# Nanobody mutations at the surface of an arabinanase C-terminal domain-containing protein

The binder covered a surface of β-strands and adjoining loops, where aromatic and methionine side chains lay beside several lysines and arginines. This surface belonged to an extracellular endo-α-(1→5)-L-arabinanase C-terminal domain-containing protein from Gammaproteobacteria, and the binder was a 126-residue nanobody. All structures and binding effects reported here were predicted by a model, and none is an experimental result.

Target sequence: MKKALTILLSMLLAGIAHGADLSSASLSGKWTFTHMILDGEKTVPVNLGMEFLPSGEVVNYSRAGKEKNRGNYVIDQGVITYTDKRGPQRWEVKQFDGDTLIVDHKGAEMFFTRP

Starting nanobody: QVQLQESGGGLVQAGGSLTLSCAVSGLISSIGNVGWFRQAPGKEREFVAAIDWDDGDPYYTDSVKGRFTISRDNAKNTVFLQMNSLKPEDTAVYYCAAMKKDFPFIFTDQVVYDYWGQGTQVTVSS

Structure prediction before any mutation:
Amino acid sequence: MKKALTILLSMLLAGIAHGADLSSASLSGKWTFTHMILDGEKTVPVNLGMEFLPSGEVVNYSRAGKEKNRGNYVIDQGVITYTDKRGPQRWEVKQFDGDTLIVDHKGAEMFFTRP
Amino acid sequence: QVQLQESGGGLVQAGGSLTLSCAVSGLISSIGNVGWFRQAPGKEREFVAAIDWDDGDPYYTDSVKGRFTISRDNAKNTVFLQMNSLKPEDTAVYYCAAMKKDFPFIFTDQVVYDYWGQGTQVTVSS
Repeated sequence: MKKALTILLSMLLAGIAHGADLSSASLSGKWTFTHMILDGEKTVPVNLGMEFLPSGEVVNYSRAGKEKNRGNYVIDQGVITYTDKRGPQRWEVKQFDGDTLIVDHKGAEMFFTRP
Repeated sequence: QVQLQESGGGLVQAGGSLTLSCAVSGLISSIGNVGWFRQAPGKEREFVAAIDWDDGDPYYTDSVKGRFTISRDNAKNTVFLQMNSLKPEDTAVYYCAAMKKDFPFIFTDQVVYDYWGQGTQVTVSS
């Protein structure tokens, strides 16, 4: 597993930022879903903006920046349970440093950054 | 567990219109998005349009925006692609594709689509 060194090096380059604790406060604000790694392939979503609110709501934005719909989230022990009209989804947090969020969902790694 | 069947392809003159249909059957409750891809001879298969199965929110590739409309008939579990102002470069085999509810967004990359129809030929003559 040679990829562990690469991940560690990336974390070392951003290492001070990795010290942020995951909470409703630290997750709150706007995020861009930049891409997903599925079966080793990079894929790029559309409708890219999300905003996590301290209330436990998530606002999803259209590409035009208008509110499209809302979901809910709960954080527990490194897992974000995101729920919207598609039902609950379990997002296992792999990396969080306040400005970068990487989660695993059903074997795909989803990458989020602050706008 | 999900089957997709396209219909409505054919030969049409440039400037004309055509409507494609995609009938969705099987485990429909697992579907998140349905879309259309196309493959012209000698080219890679490319994204055309997709629609969120639940709320009907559409997305289009730039080359078809304003000319093509994707829509859904919830009662018949059918997705339509209305193609207007057709050009010879729209000539391709058109494939209906569906992705599971596993991910919250529409994607344009074919790797995310789990189910595929067999394709329907659209030929636009000059």

Residues are numbered sequentially along each chain, without an antibody numbering scheme. Those marked "target" belong to the target, and all others to the nanobody. Initially, CDR2 aspartates paired with target Lys68, Lys85 and Arg86, while CDR3 phenylalanines lay against a nonpolar patch around target Phe33 and Met36. Each mutant was compared with the template, the best design up to that point.

## Mutant 1

Ile106→Met + Asp109→Asn, both in CDR3, was superior to the starting design by the score and became the template. Met106 preserved the packing and main-chain hydrogen bond with target Val46. Asn109, like the aspartate, rested on target Thr43 and bonded to the target Val44 backbone. The unchanged contacts did not explain the gain, although removing a negative charge near target Glu41 may have helped.

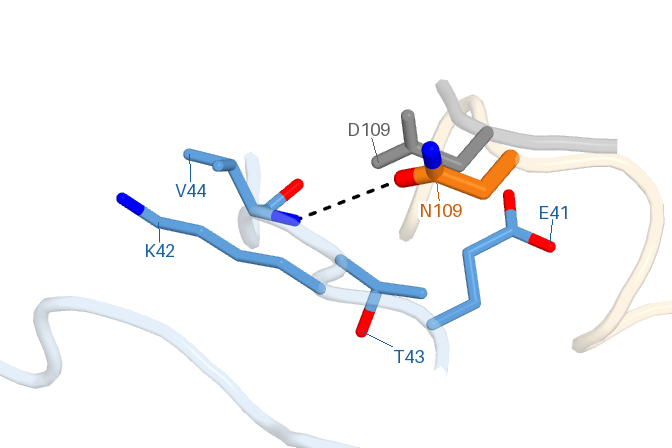
Asp109→Asn beside target Glu41, Lys42, Thr43 and Val44, with the old side chain gray, the new one orange and target residues blue. Each close-up shows one of several predicted models, with close polar atoms joined by dashes; only those that persist from model to model count as bonds in the text.

## Mutant 2

By the score, Asp57→Glu + Val111→Ala was inferior. Glu57 in CDR2 retained the salt bridge to target Lys68 but no longer packed against it. In CDR3, Val111 had covered target Leu38 and Glu41, whereas the smaller alanine only grazed the latter. Phe105, Asn109 and Val112 also lost contacts, suggesting a loosened loop.

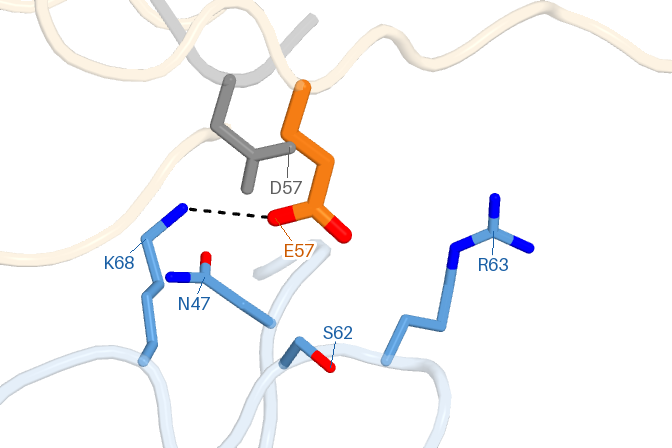
Asp57→Glu with target Asn47, Ser62, Arg63 and Lys68.

## Mutant 3

Asp102→Gly + Met106→Phe + Phe107→Tyr proved far inferior by the score, and no reliable binding mode emerged. In the template, Asp102 had formed a salt bridge with target Lys106, which glycine cannot do. Extra bulk at 106 or a hydroxyl at 107 might also have disturbed the fit around target Pro45 and Val46.

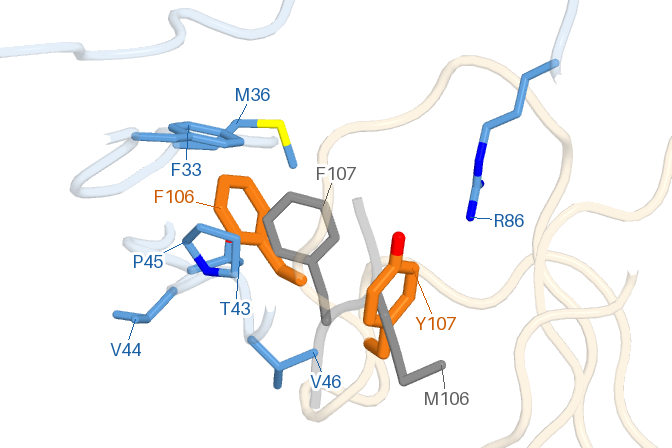
Phe107→Tyr and Met106→Phe, laid onto the template's pose, near target Phe33, Met36 and Thr43 to Val46.

## Mutant 4

The score rated Asn33→Glu + Met106→Ile + Val112→Leu far inferior. Asn33 in CDR1 had hydrogen-bonded to target Arg86, but glutamate found no stable partner despite its complementary charge. Ile106 kept the contacts with target Val46, and Leu112 reached target Met36. Meanwhile, Phe105 left target Pro45 and Asn109 lost its bond to target Val44.

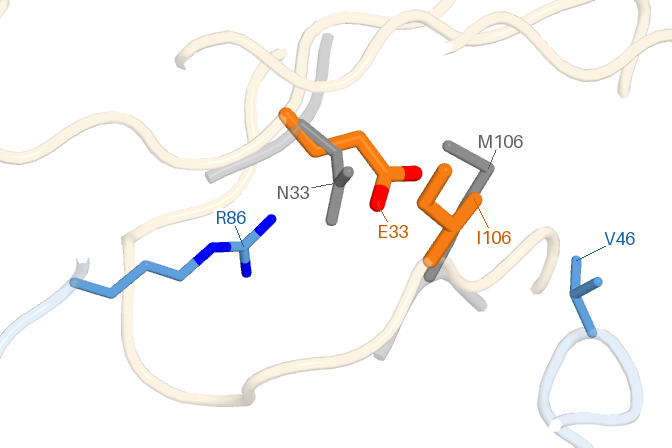
Met106→Ile and Asn33→Glu with target Val46 and Arg86.

## Mutant 5

Asp52→Glu + Tyr59→Phe + Phe107→Gln was superior by the score and replaced the template. In CDR2, Glu52 kept salt bridges to target Lys85 and Arg86, though not Lys68, and Phe59 packed on target Val46 and Arg63 as tyrosine had.

Gln107 gave up the ring's contacts with target Phe33 and Val44, stayed against target Met36 and Pro45, and hydrogen-bonded to target Thr43. Pro104 newly reached target Phe33 and Met110. The slimmer, polar glutamine may have suited the edge of the patch while letting the proline settle in, although its contribution was not isolated.

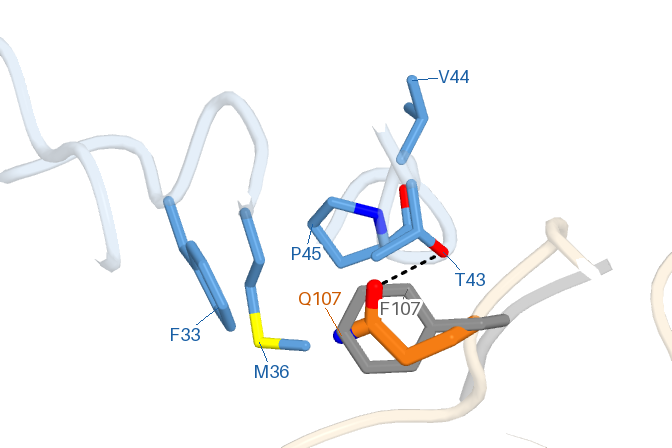
Phe107→Gln among target Phe33, Met36, Thr43, Val44 and Pro45.

## Mutant 6

With Pro104→Glu + Val111→Leu, the design was far inferior by the score and could not be placed with confidence. Pro104 had occupied a pocket formed by target Phe33, Tyr82, Gln89, Trp91 and Met110. A carboxylate would probably be costly to bury in this largely nonpolar site, and the effect of lengthening residue 111 could not be separated.

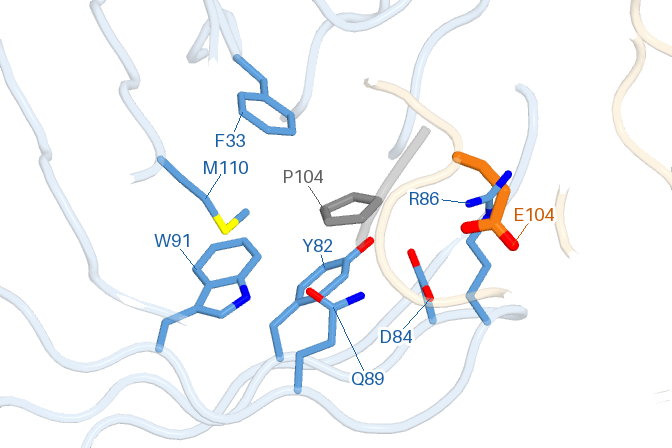
Pro104→Glu, superimposed on the template's pose, with target Phe33, Tyr82, Asp84, Arg86, Gln89, Trp91 and Met110.

## Mutant 7

Phe59→Tyr + Gln107→Phe + Asn109→Asp was far inferior by the score, with no dependable pose. It removed the glutamine amide that had bonded to target Thr43 and returned a negative charge to the vicinity of target Glu41. All three residues had been accommodated in the starting design, so their effect apparently depended on the surrounding sequence.

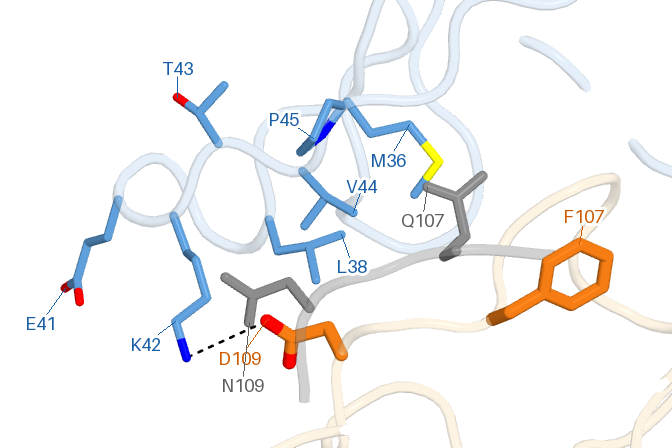
Gln107→Phe and Asn109→Asp with target Met36, Leu38 and Glu41 to Pro45.

## Mutant 8

Phe59→Tyr + Val111→Lys also came out far inferior by the score. Lys111 gained a salt bridge to target Glu41 but abandoned target Leu38, and Tyr59 no longer packed on target Arg63. Pro104 lost target Tyr82, and the main-chain bond from Met106 to target Val46 disappeared. The new ion pair seemingly could not offset these losses.

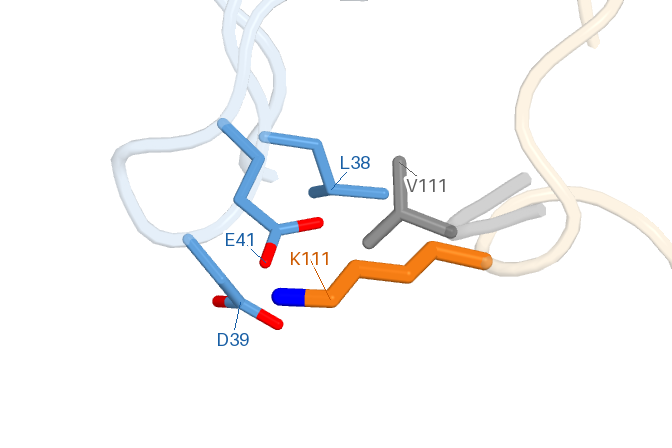
Val111→Lys beside target Leu38, Asp39 and Glu41.

## Mutant 9

By the score, Pro104→Glu + Asn109→His was far inferior. Glu104 lost the proline's pocket contacts and paired with target Arg86, close to the like charge of target Asp84. Asn33 and Glu52 both lost their bonds to that arginine, perhaps through competition. His109 packed on target Glu41 and Thr43 without reproducing the asparagine's hydrogen bonds.

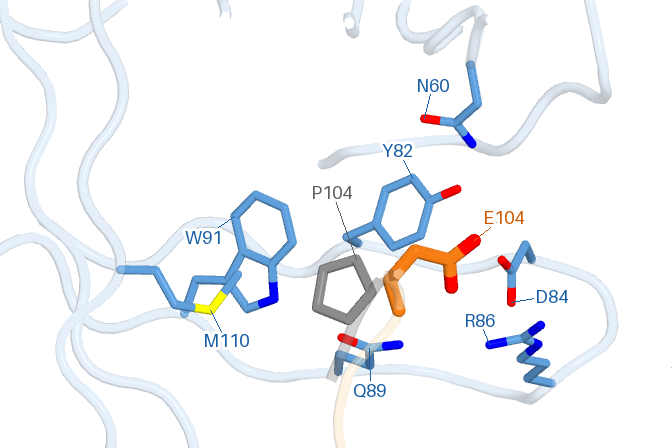
Pro104→Glu with surrounding target residues, including Tyr82, Asp84, Arg86 and Trp91.

## Mutant 10

Phe59→Leu + Val112→Phe was judged far inferior by the score. Leu59 kept both partners of the phenylalanine, and Phe112 packed against target Met36, Leu38 and Thr43, which valine had only brushed. However, Pro104 lost target Phe33, Phe103 lost target Lys106, and Asp55 lost a salt bridge to target Lys68. The added bulk may have shifted the binder.

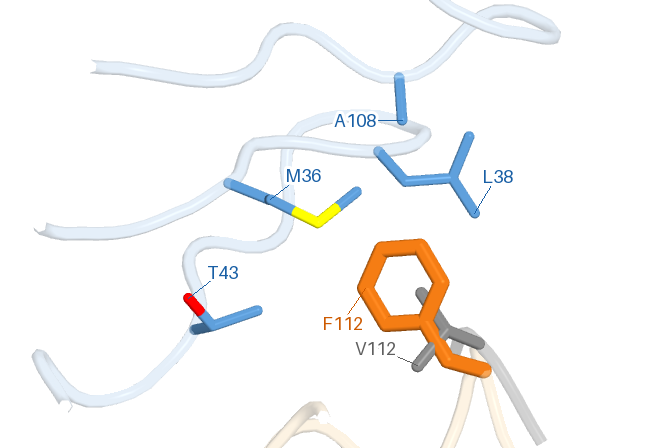
Val112→Phe against target Met36, Leu38, Thr43 and Ala108.

## Mutant 11

The score found Pro104→Gly + Gln107→Phe far inferior. Glycine, lacking both the ring and its rigidity, left the pocket essentially empty. Phe107 lay on target Leu48 instead of the glutamine's site, and Asn33 and Phe103 lost hydrogen bonds to target Arg86, consistent with a rearranged CDR3.

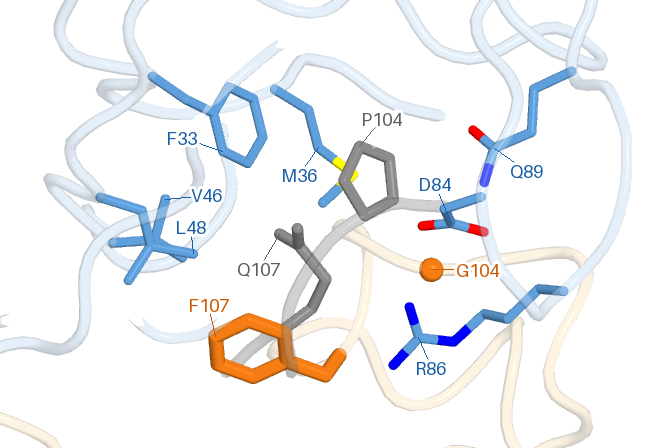
Gln107→Phe and Pro104→Gly with target residues including Phe33, Met36, Leu48, Arg86 and Gln89.

## Mutant 12

Asp57→Asn + Asp102→Gly + Pro104→Leu was far inferior by the score, and its pose was uncertain. It removed the charges that had paired with target Arg63, Lys68 and Lys106. Leucine preserved nonpolar character at 104, but would not constrain the backbone as proline does.

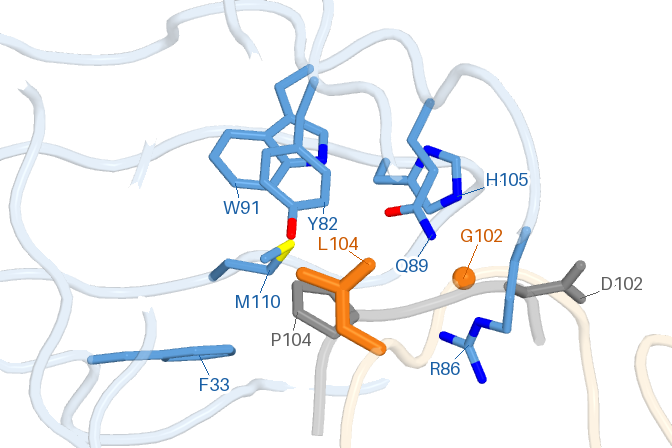
Pro104→Leu and Asp102→Gly near target residues including Phe33, Tyr82, Trp91 and His105.

## Mutant 13

Gly32→Glu + Phe103→Gln + Pro104→Val yielded a design far inferior by the score, again without a trustworthy pose. Gly32 in CDR1 had made only marginal contact with target Arg86, whereas Phe103 had spanned target Met36, His105, Lys106 and Ala108. Replacing that ring and the adjacent proline probably removed much of the loop's nonpolar anchor.

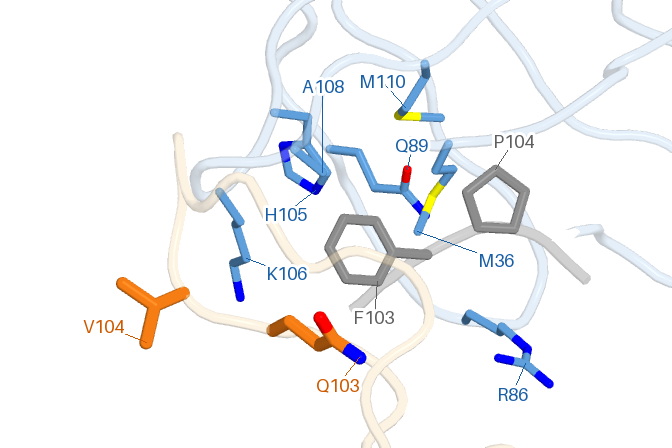
Pro104→Val and Phe103→Gln, overlaid on the template's pose, with target residues including Met36, His105, Lys106 and Met110.

## Mutant 14

Phe105→Trp + Gln107→Leu was far inferior by the score. The larger ring retained target Phe33 and Met50 but exchanged target Pro45 and Asn60 for Trp91, Met110 and Phe112. It may have intruded on the site of Pro104, which lost target Phe33. Leu107 kept the glutamine's packing but could not supply its hydrogen bond to target Thr43.

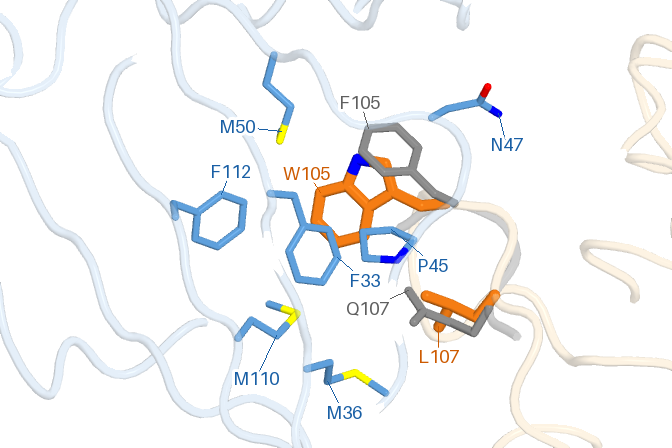
Phe105→Trp and Gln107→Leu among target Phe33, Met36, Pro45, Asn47, Met50, Met110 and Phe112.

## Mutant 15

For Met99→Trp + Pro104→Ala + Gln107→Leu, the result by the score was far inferior. Met99 in CDR3 had scarcely reached target Arg86, and tryptophan made no lasting contact. Ala104 packed only on target Tyr82, with a backbone bond to target Gln89, while Leu107 retained only target Met36. Phe105 shifted toward target Met110, possibly into space vacated by the proline.

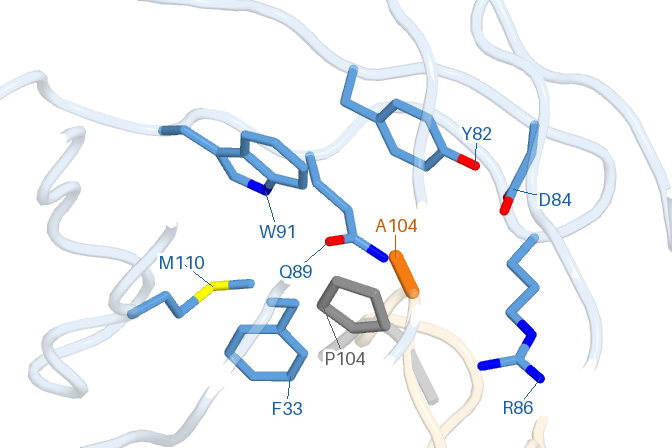
Pro104→Ala with target Phe33, Tyr82, Asp84, Arg86, Gln89, Trp91 and Met110.

## Mutant 16

Glu52→Asp + Thr108→Leu was superior by the score and was adopted as the template. Asp52 maintained the salt bridges to target Lys85 and Arg86. In CDR3, Leu108 gave up two of the threonine's hydrogen bonds but kept the main-chain pairing with target Val44 and added packing on target Val44 and Val46. Asn109 also regained its bond to the target Val44 backbone. Covering the two valines plausibly outweighed the lost polar contacts.

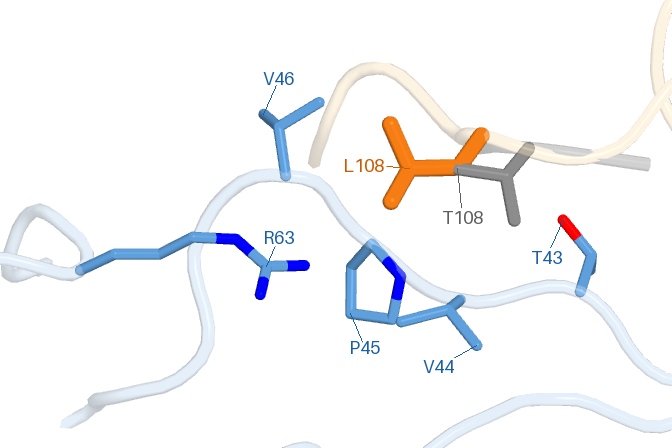
Thr108→Leu beside target Thr43 to Val46 and Arg63.

## Mutant 17

Asp57→Glu + Pro104→Ala was far inferior by the score. Glu57 still paired with target Lys68, but Ala104 lost the proline's packing on target Phe33, Tyr82 and Met110. Asp52 and Asp55 lost their bridges to target Lys85, and Asn33 its bond to target Arg86. An underfilled pocket may thus have unsettled the neighboring charge network.

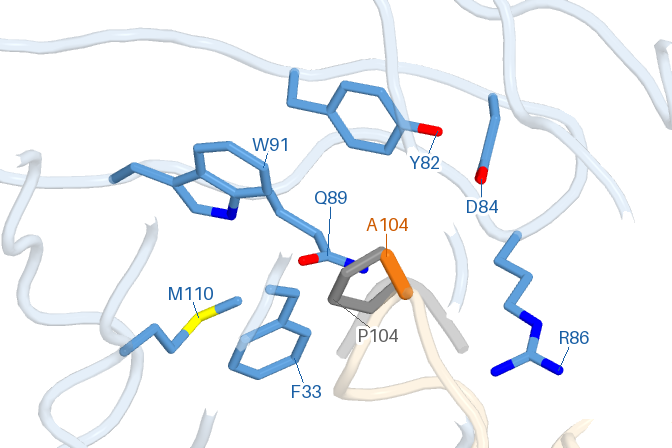
Pro104→Ala at the site lined by target Phe33, Tyr82, Trp91 and Met110.

## Final design

Mutant 16 was the best overall. It was far superior to the start by the score, with a confidently predicted interface, and carried Tyr59→Phe + Ile106→Met + Phe107→Gln + Thr108→Leu + Asp109→Asn.

Final nanobody: QVQLQESGGGLVQAGGSLTLSCAVSGLISSIGNVGWFRQAPGKEREFVAAIDWDDGDPFYTDSVKGRFTISRDNAKNTVFLQMNSLKPEDTAVYYCAAMKKDFPFMQLNQVVYDYWGQGTQVTVSS

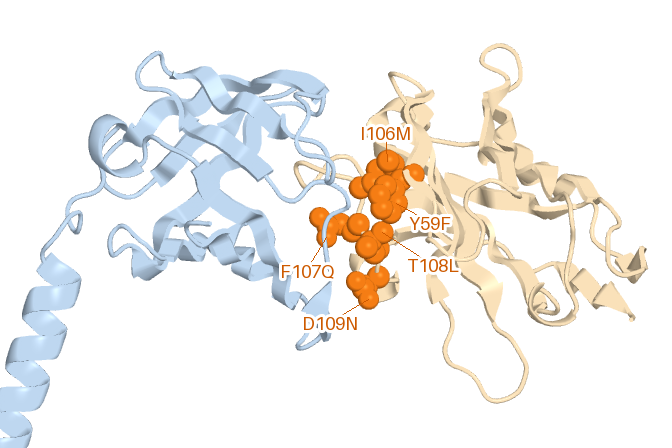
The final complex, with the target pale blue, the nanobody pale orange and side chains differing from the start as orange spheres.

## What the predictions favored

The predictions favored a nonpolar CDR3 core of Phe103, Pro104 and Phe105 over target Met36, Phe33, Tyr82, Met110 and Met50. Every mutant lacking Pro104 was far inferior, whether the replacement was small, nonpolar or charged, although each carried other mutations too.

Along target Thr43 to Val46, the preferred arrangement combined main-chain pairing and nonpolar side chains at 106 and 108 with neutral amides at 107 and 109. Phenylalanine at 59 covered target Val46 and Arg63. At the rim, acidic residues at 52, 55, 57 and 102 matched target Lys85, Arg86, Lys68 and Lys106, and Asn33 supplied a hydrogen bond to target Arg86.

The changes to avoid, on this evidence, were replacing the core residues, removing the rim's negative charges, and exchanging the compact valines at 111 and 112. A new salt bridge or a larger side chain brought no predicted benefit when the core lost packing.